# Minibinder design against a WXG100 family protein

The target is a WXG100 family type VII secretion target from a Planctomycetaceae bacterium.

Target sequence: MARHSGGIQSGVGRLKEAWDDLATRWGQTRDYWQDANARRFEDEELQKIADELERVLPVISRMSQVIAQAERELGDNQR

Starting binder sequence: QKKERKKEKRRTRREVIEEILKTKKPLAKLLDLIRRIAFRLRNNAGGDDRARQFASIVYYKLLSLLFLLGGFLLQLIEDIIDED

Backbone model:
């Protein structure tokens, strides 16, 4: 894959997969940690990460598209 | 002509760099957020031994996310500076 745009899309996939795995593990943790601190951590901390990640992923995808177009214009990568 | 094509390539390259810089800030902000939250989880995980064991697993998943994001940021920095 191209080092710039292709590598970026692969990195986005790995980030989303890692987040999904973390969310799964958190669900398992909630089976055994059910006090107010766990509820606060989920609602205030993990939700902030989820919200910010959801905000960042489209920005990264747009950057990937701009780089891919530039690679075509500069002759670095041709279809 | 050739001068015009060189100027156009410089403009395209500048636009790529600007877009990378626009993305770098939100990524760095997310990385810092994850780092702070992982630290808080490590320091504040209470409850019995089982609850702490599972919270420790989540802590390590947060660290994994941190490393992935940090590596992603390093890749972006290399793209701006050009490869050594």
């Amino acid at each position: 894959m191209a080092r710039h745009s292709g590598g970026i899309q692969s990195g986005v996939g790995r980030l989303k997969e890692a987040w999904d795995d973390l969310a799964t593990r958190w669900g398992q943790t909630r089976d055994y940690w059910q006090d107010a601190n766990a509820r606060r951590f989920e609602d205030e901390e993990l939700q902030k990460i989820a919200d910010e990640l959801e905000r960042v992923l489209p920005v990264i995808s747009r950057m990937s598209q701009v780089i891919a177009q530039a690679e075509r214009e500069l002759g670095d990568n041709q279809r | 002509q050739k001068k015009e094509r060189k100027k156009e390539k410089r403009r395209t390259r500048r636009e790529v760099i600007e877009e990378i810089l626009k993305t770098k800030k939100p990524l760095a902000k997310l990385l810092d957020l994850i780092r702070r939250i992982a630290f808080r989880l490590r320091n504040n995980a209470g409850g019995d031994d089982r609850a702490r064991q599972f919270a420790s697993i989540v802590y390590y998943k947060l660290l994994s996310l941190l490393f992935l994001l940090g590596g992603f940021l390093l890749q972006l920095i290399e793209d701006i500076i050009d490869e050594d």

All structures and binding effects described here are computed, not measured.

## Leucines along the binder's helices

The first candidate combines L27I with L65D and ranks far lower than the starting binder, which remains the working design. Binder L27 rests against target V56 and I60, while L65 grazes target L15, A18, W19 and I49. The candidate has no reliable modelled pose. Placing a charge in such nonpolar surroundings is a plausible cause, but the two changes cannot be separated.

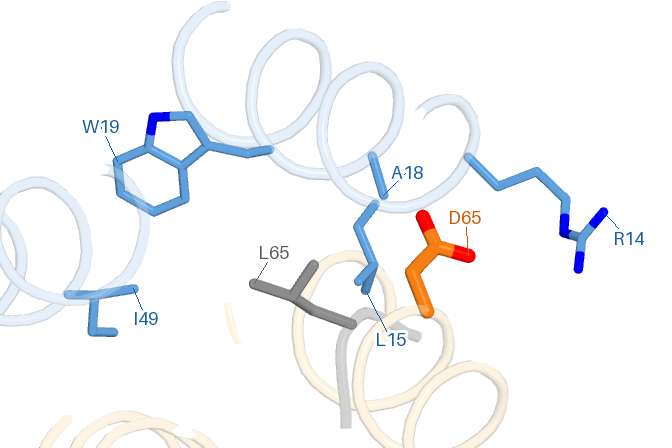
L65D, laid onto the earlier pose near target L15, A18, W19 and I49, with the old side chain gray, the new one orange and target residues blue. In every panel, a dashed line is a polar contact in that particular model; the text goes by what most predictions agree on, which may be fewer bonds.

With L33F and E83V, the candidate is expected to be a weaker binder and is dropped. Binder L33 contacts target K48, I49 and E52, whereas phenylalanine misses I49. Position 83, in a loop, has no lasting target contact in either form, so a poorer fit of the rigid ring is the likelier explanation.

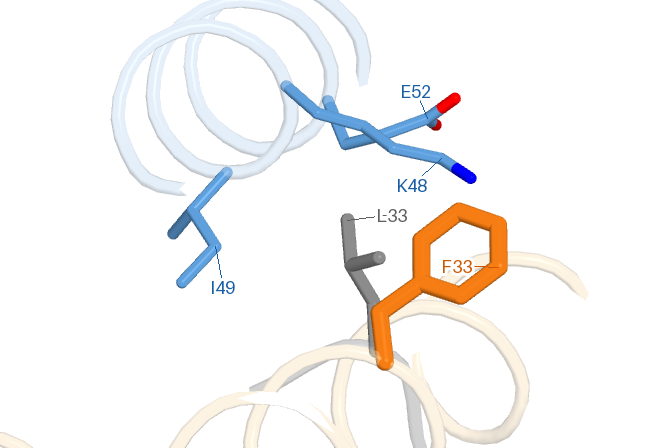
L33F with target K48, I49 and E52.

L30T leaves the ranking about the same and is not kept. Binder L30 lies against target E52, L53 and V56. Threonine touches only E52 but hydrogen-bonds to it, which may offset the lost packing. Elsewhere, binder L27 loses its contacts and L65 settles against target W19.

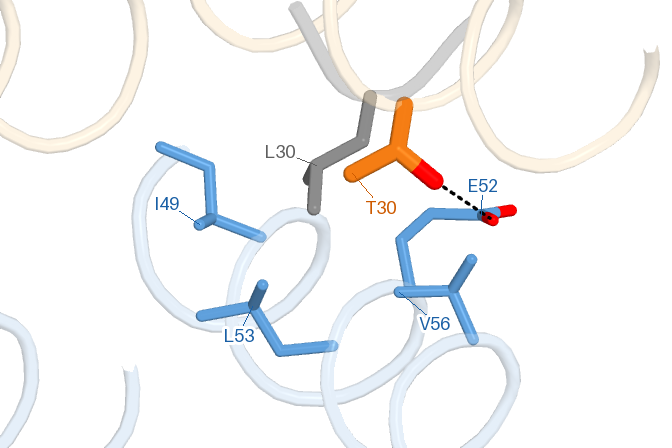
L30T with target I49, E52, L53 and V56.

## The surface from target D21 to Y32

F54L ranks level with the working design, which stays unchanged. Leucine preserves the packing of binder F54 on target T29 and Y32, though a backbone hydrogen bond to T29 disappears. An aromatic ring seems unnecessary here.

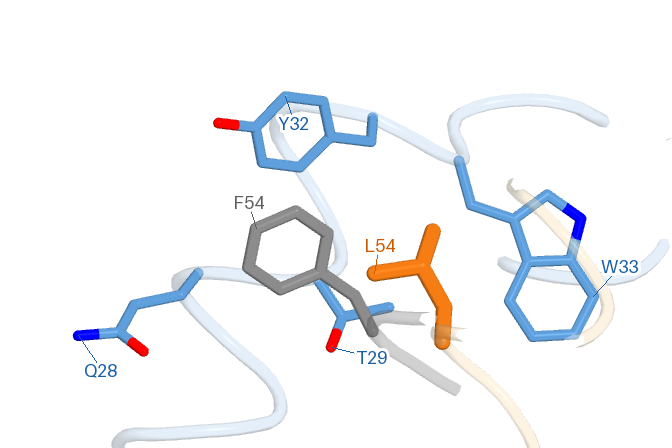
F54L with target Q28, T29, Y32 and W33.

The K61F candidate is expected to be a much weaker binder and is discarded. Binder K61 runs along target D21, L22 and R25, forming a salt bridge with D21 despite the nearby positive charge of R25. With phenylalanine, no dependable pose is found. The ring cannot pair with D21, and its bulk may also fit badly.

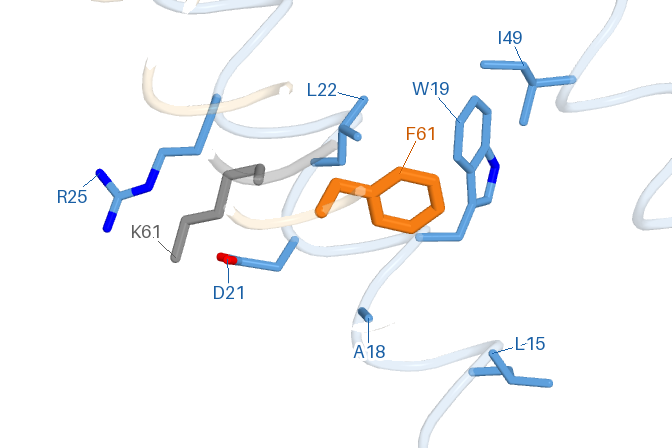
K61F, laid onto the earlier pose, with target residues including D21, L22 and R25.

## The end of helix 1 and the start of helix 2

I37A ranks higher and becomes the working design. Binder I37 touches target F41, E45 and I49, and alanine retains the first two. New salt bridges join binder K29 to target E52 and binder R36 to target E45, while binder T23 and L27 lose contact with target I60. The smaller side chain may let helix 1 settle where these charges can pair.

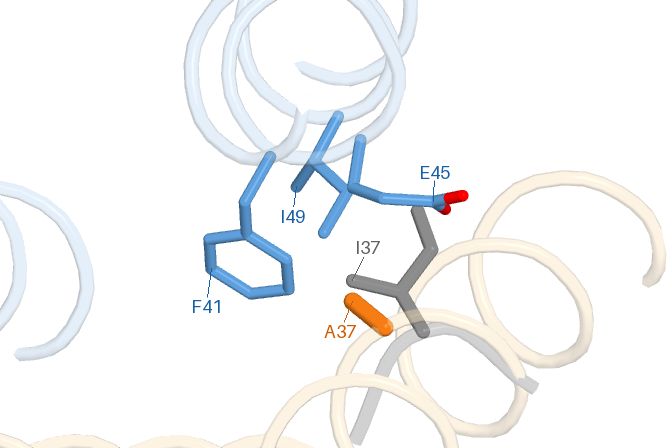
I37A with target F41, E45 and I49.

Pairing R36N with the reversion A37I gives a far lower rank, and neither change is kept. Asparagine loses the salt bridge from binder R36 to target E45 and makes no consistent contact. Isoleucine regains target I49, but binder R40 loses target F41 and its salt bridge with E44. Restored bulk and lost charge pairing probably both contribute.

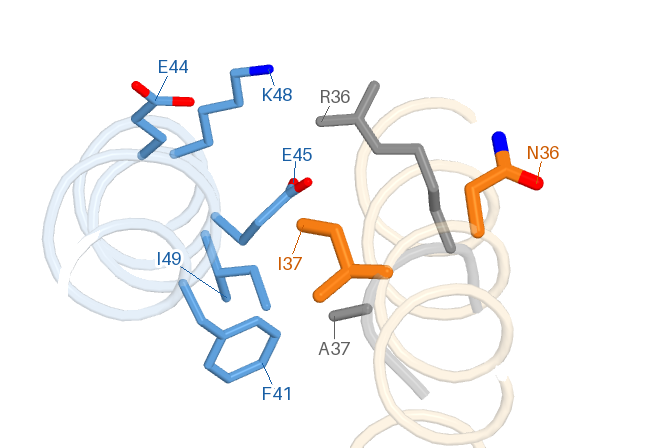
A37I and R36N with target F41, E44, E45, K48 and I49.

K9L together with A51D is expected to weaken binding, so the working design stands. Leucine at binder position 9 touches target L74 just as lysine does. Binder A51 sits against target Y32 and W33, whereas aspartate keeps only W33 and approaches the like charge of target D35. Binder R50 and F54 also lose contacts nearby, which points toward A51D without isolating it.

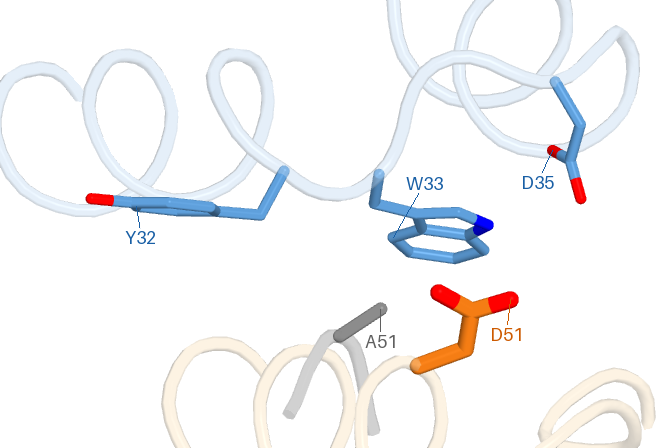
A51D with target Y32, W33 and D35.

R5Q with R50I makes little difference to the ranking and is set aside. Binder position 5 goes from packing on target N77 to merely brushing it. Isoleucine replaces binder R50 against target Y32, suggesting that this contact relies on the carbon chain more than the charge.

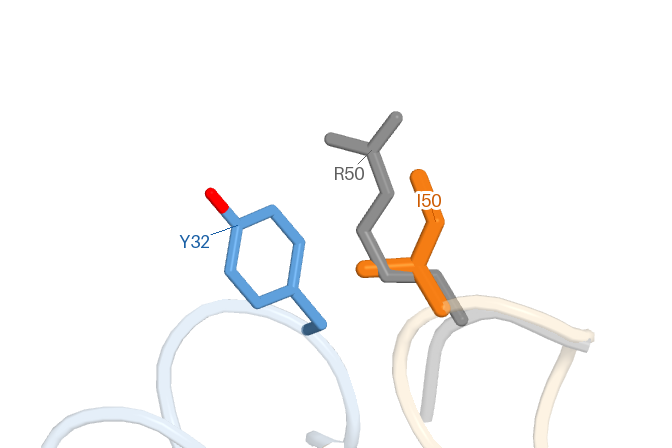
R50I with target Y32.

## Positions near either end of the interface

T23V yields no clear change in rank and is not adopted. Binder T23 contacts target V59 and M63, and the similarly shaped valine adds I60. Although valine suits this nonpolar patch, the extra contact brings no evident benefit.

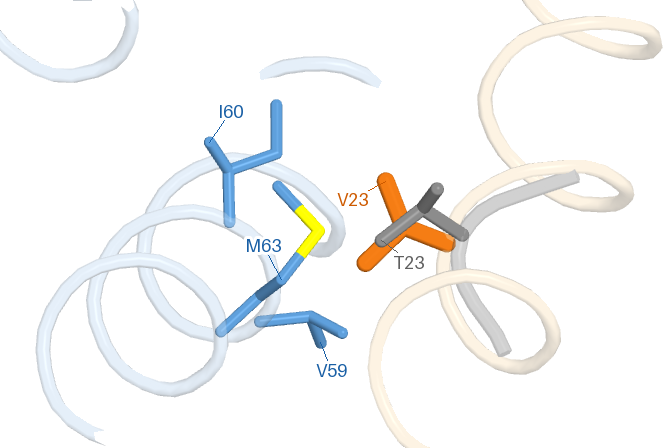
T23V with target V59, I60 and M63.

A candidate carrying A45W and F54Q is expected to bind about as well as the working design, and is not kept. Tryptophan in the binder's loop packs on target W33, which alanine only skims. Glutamine at binder position 54 loses target Q28 but retains T29, Y32 and the backbone hydrogen bond to T29. Both changes may be neutral, or their effects may cancel.

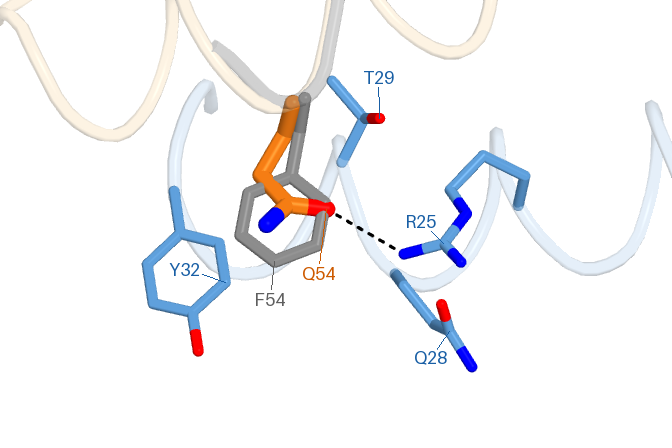
F54Q with target R25, Q28, T29 and Y32.

The rank holds steady with Q75N, and the working design is retained. Neither amide side chain at this binder position makes a persistent target contact, so shortening it probably matters little.

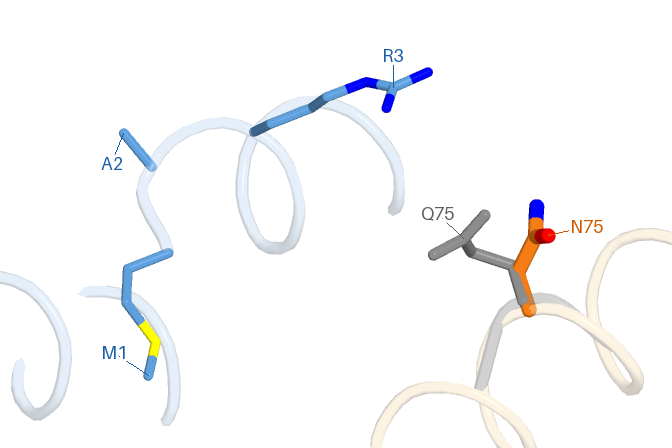
Q75N with target M1, A2 and R3.

L41I combined with R50I ranks about the same and is also left behind. Isoleucine reproduces the contacts of binder L41 with target W33 and F41, and of binder R50 with target Y32. Both aromatic patches appear to accept a branched aliphatic partner.

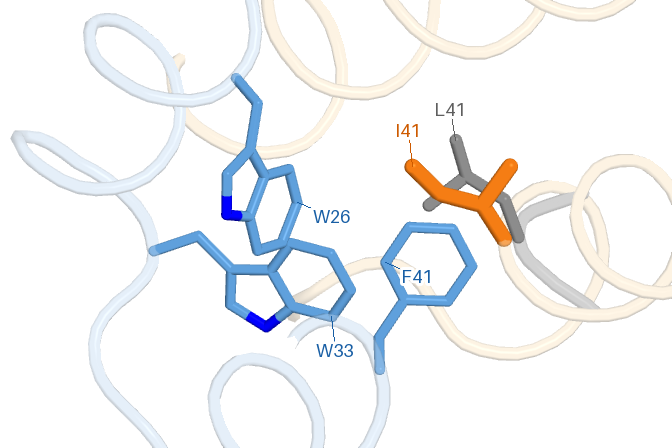
L41I with target W26, W33 and F41.

## The central contacts and the far end of helix 2

A37H with K61A ranks far lower and is rejected. The candidate cannot be placed on the target with confidence. Histidine adds bulk where binder A37 meets target F41 and E45, while alanine at binder position 61 cannot form the salt bridge with target D21. Either could be responsible, given the earlier results at these positions.

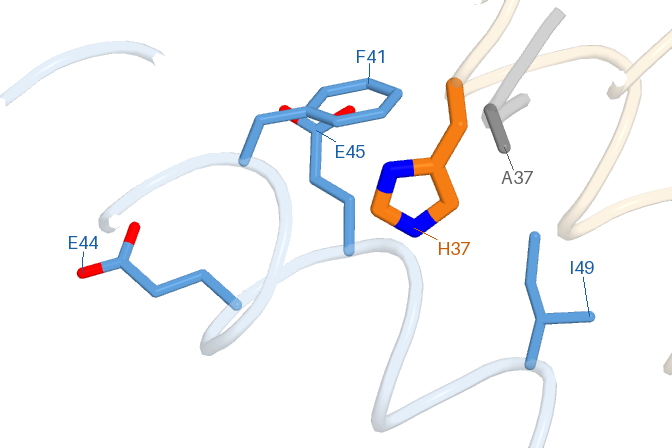
A37H with target F41, E44, E45 and I49.

F72A is expected to give a weaker binder and is not carried forward. The ring of binder F72 reaches target I8 and I60, whereas alanine has no stable contact. Binder L30 and L68 gain some packing, but apparently too little to replace a large side chain spanning two distant stretches of the target sequence.

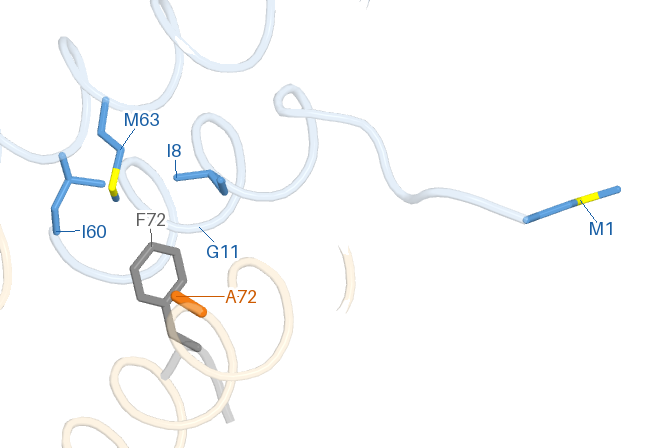
F72A with target M1, I8, G11, I60 and M63.

R36H ranks alongside the working design, so arginine stays. Histidine exchanges the salt bridge with target E45 for a hydrogen bond and avoids the like-charge approach to target K48. A polar link to E45 may therefore suffice without a full positive charge.

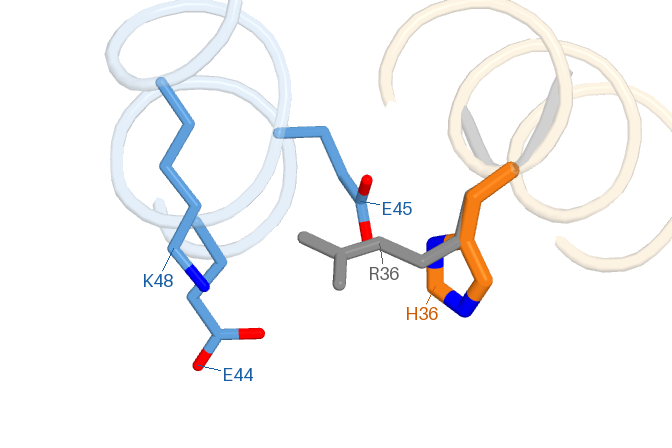
R36H with target E44, E45 and K48.

## Along helix 1 and across to target W19

Together, E19K and L41F produce a far lower rank and are dropped. Binder E19 lies on target M63 and V66, but lysine keeps only M63. Phenylalanine at binder position 41 adds target W26 to the existing contacts with target W33 and F41. Meanwhile, binder R40 loses target F41, and binder T12 loses its hydrogen bond to target E73. Crowding by the ring, the charge reversal, or both could account for the drop.

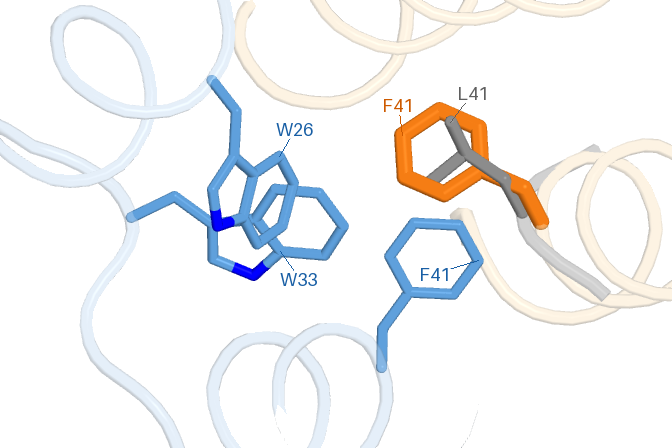
Binder L41F with target W26, W33 and F41.

The I20A and P26M candidate is expected to be a stronger binder and becomes the working design. Alanine gives up most of binder I20's contact with target M63. Methionine packs on target R55, V56 and V59, where binder P26 only grazes E52, R55 and V56. Binder I80 also gains target I67. Added packing and the removal of a proline from helix 1 could explain the gain, although neither change is tested alone.

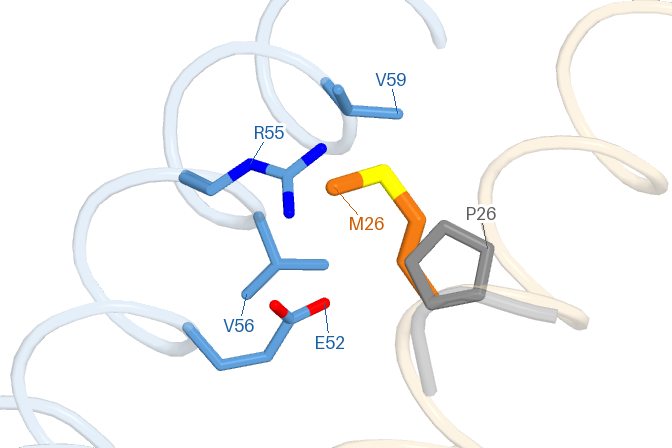
P26M with target E52, R55, V56 and V59.

L41M with L65A ranks far lower, and the working design is kept. Methionine at binder position 41 still touches target W33 and F41. Binder L65 packs on target A18 and W19, but alanine instead meets R14 and L15 as the pose shifts. Binder V16, L30 and R40 each lose a contact. The leucine may help hold the helices in register, though L41M could share the blame.

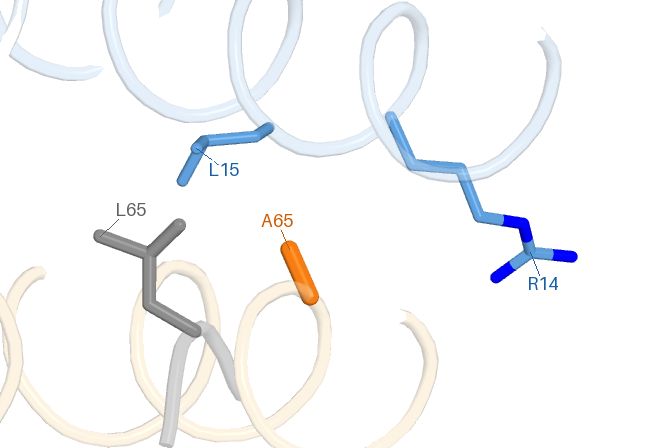
L65A with target R14 and L15, with the old binder laid onto the new pose.

## The complete interface

The best design carries I20A, P26M and I37A. It ranks far higher than the starting binder, and its interface is predicted with confidence.

Final binder sequence: QKKERKKEKRRTRREVIEEALKTKKMLAKLLDLIRRAAFRLRNNAGGDDRARQFASIVYYKLLSLLFLLGGFLLQLIEDIIDED

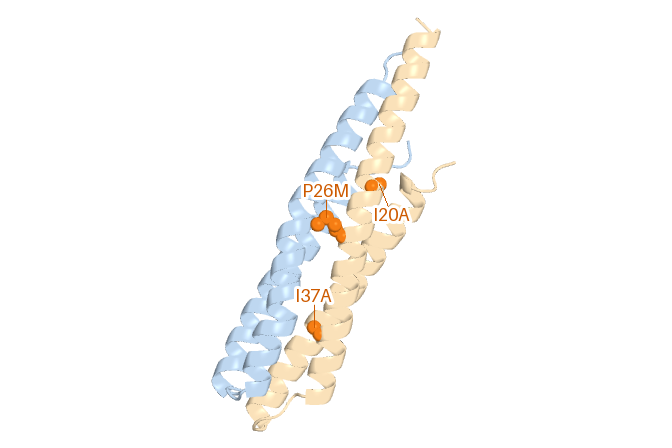
The final complex, with the target pale blue, the binder pale orange and side chains that differ from the start as orange spheres.

## What the target wants from a binder

The predictions favor two helices with a largely nonpolar contact face and well-placed charges beside it. On binder helix 1, they favor a small residue at position 37 against target F41 and E45, flanked by links from binder R36 to target E45 and from binder R40 to target E44 and E45. Binder K29 pairs with target E52. Methionine at binder position 26, tested with alanine at 20, covers target R55, V56 and V59. Leucine suits binder position 33, and leucine or isoleucine suits 41.

On binder helix 2, the predictions favor lysine at 61 opposite target D21 and a large hydrophobic residue at 72 against target I8 and I60. Leucine at 65, against target A18 and W19, also appears important, although it is only ever replaced alongside another change. Binder positions 23, 30, 36, 50, 54 and 75 tolerate some variation.

The clearest things to avoid in the binder are bulk at 37, phenylalanine at 61 and alanine at 72. Paired changes also argue, less firmly, against aspartate at 51 or 65, alanine at 61 or 65, phenylalanine at 33 or 41, asparagine at 36 and lysine at 19. Extra contacts alone do not ensure stronger predicted binding, and at position 37 the smaller side chain ranks higher while touching less of the target.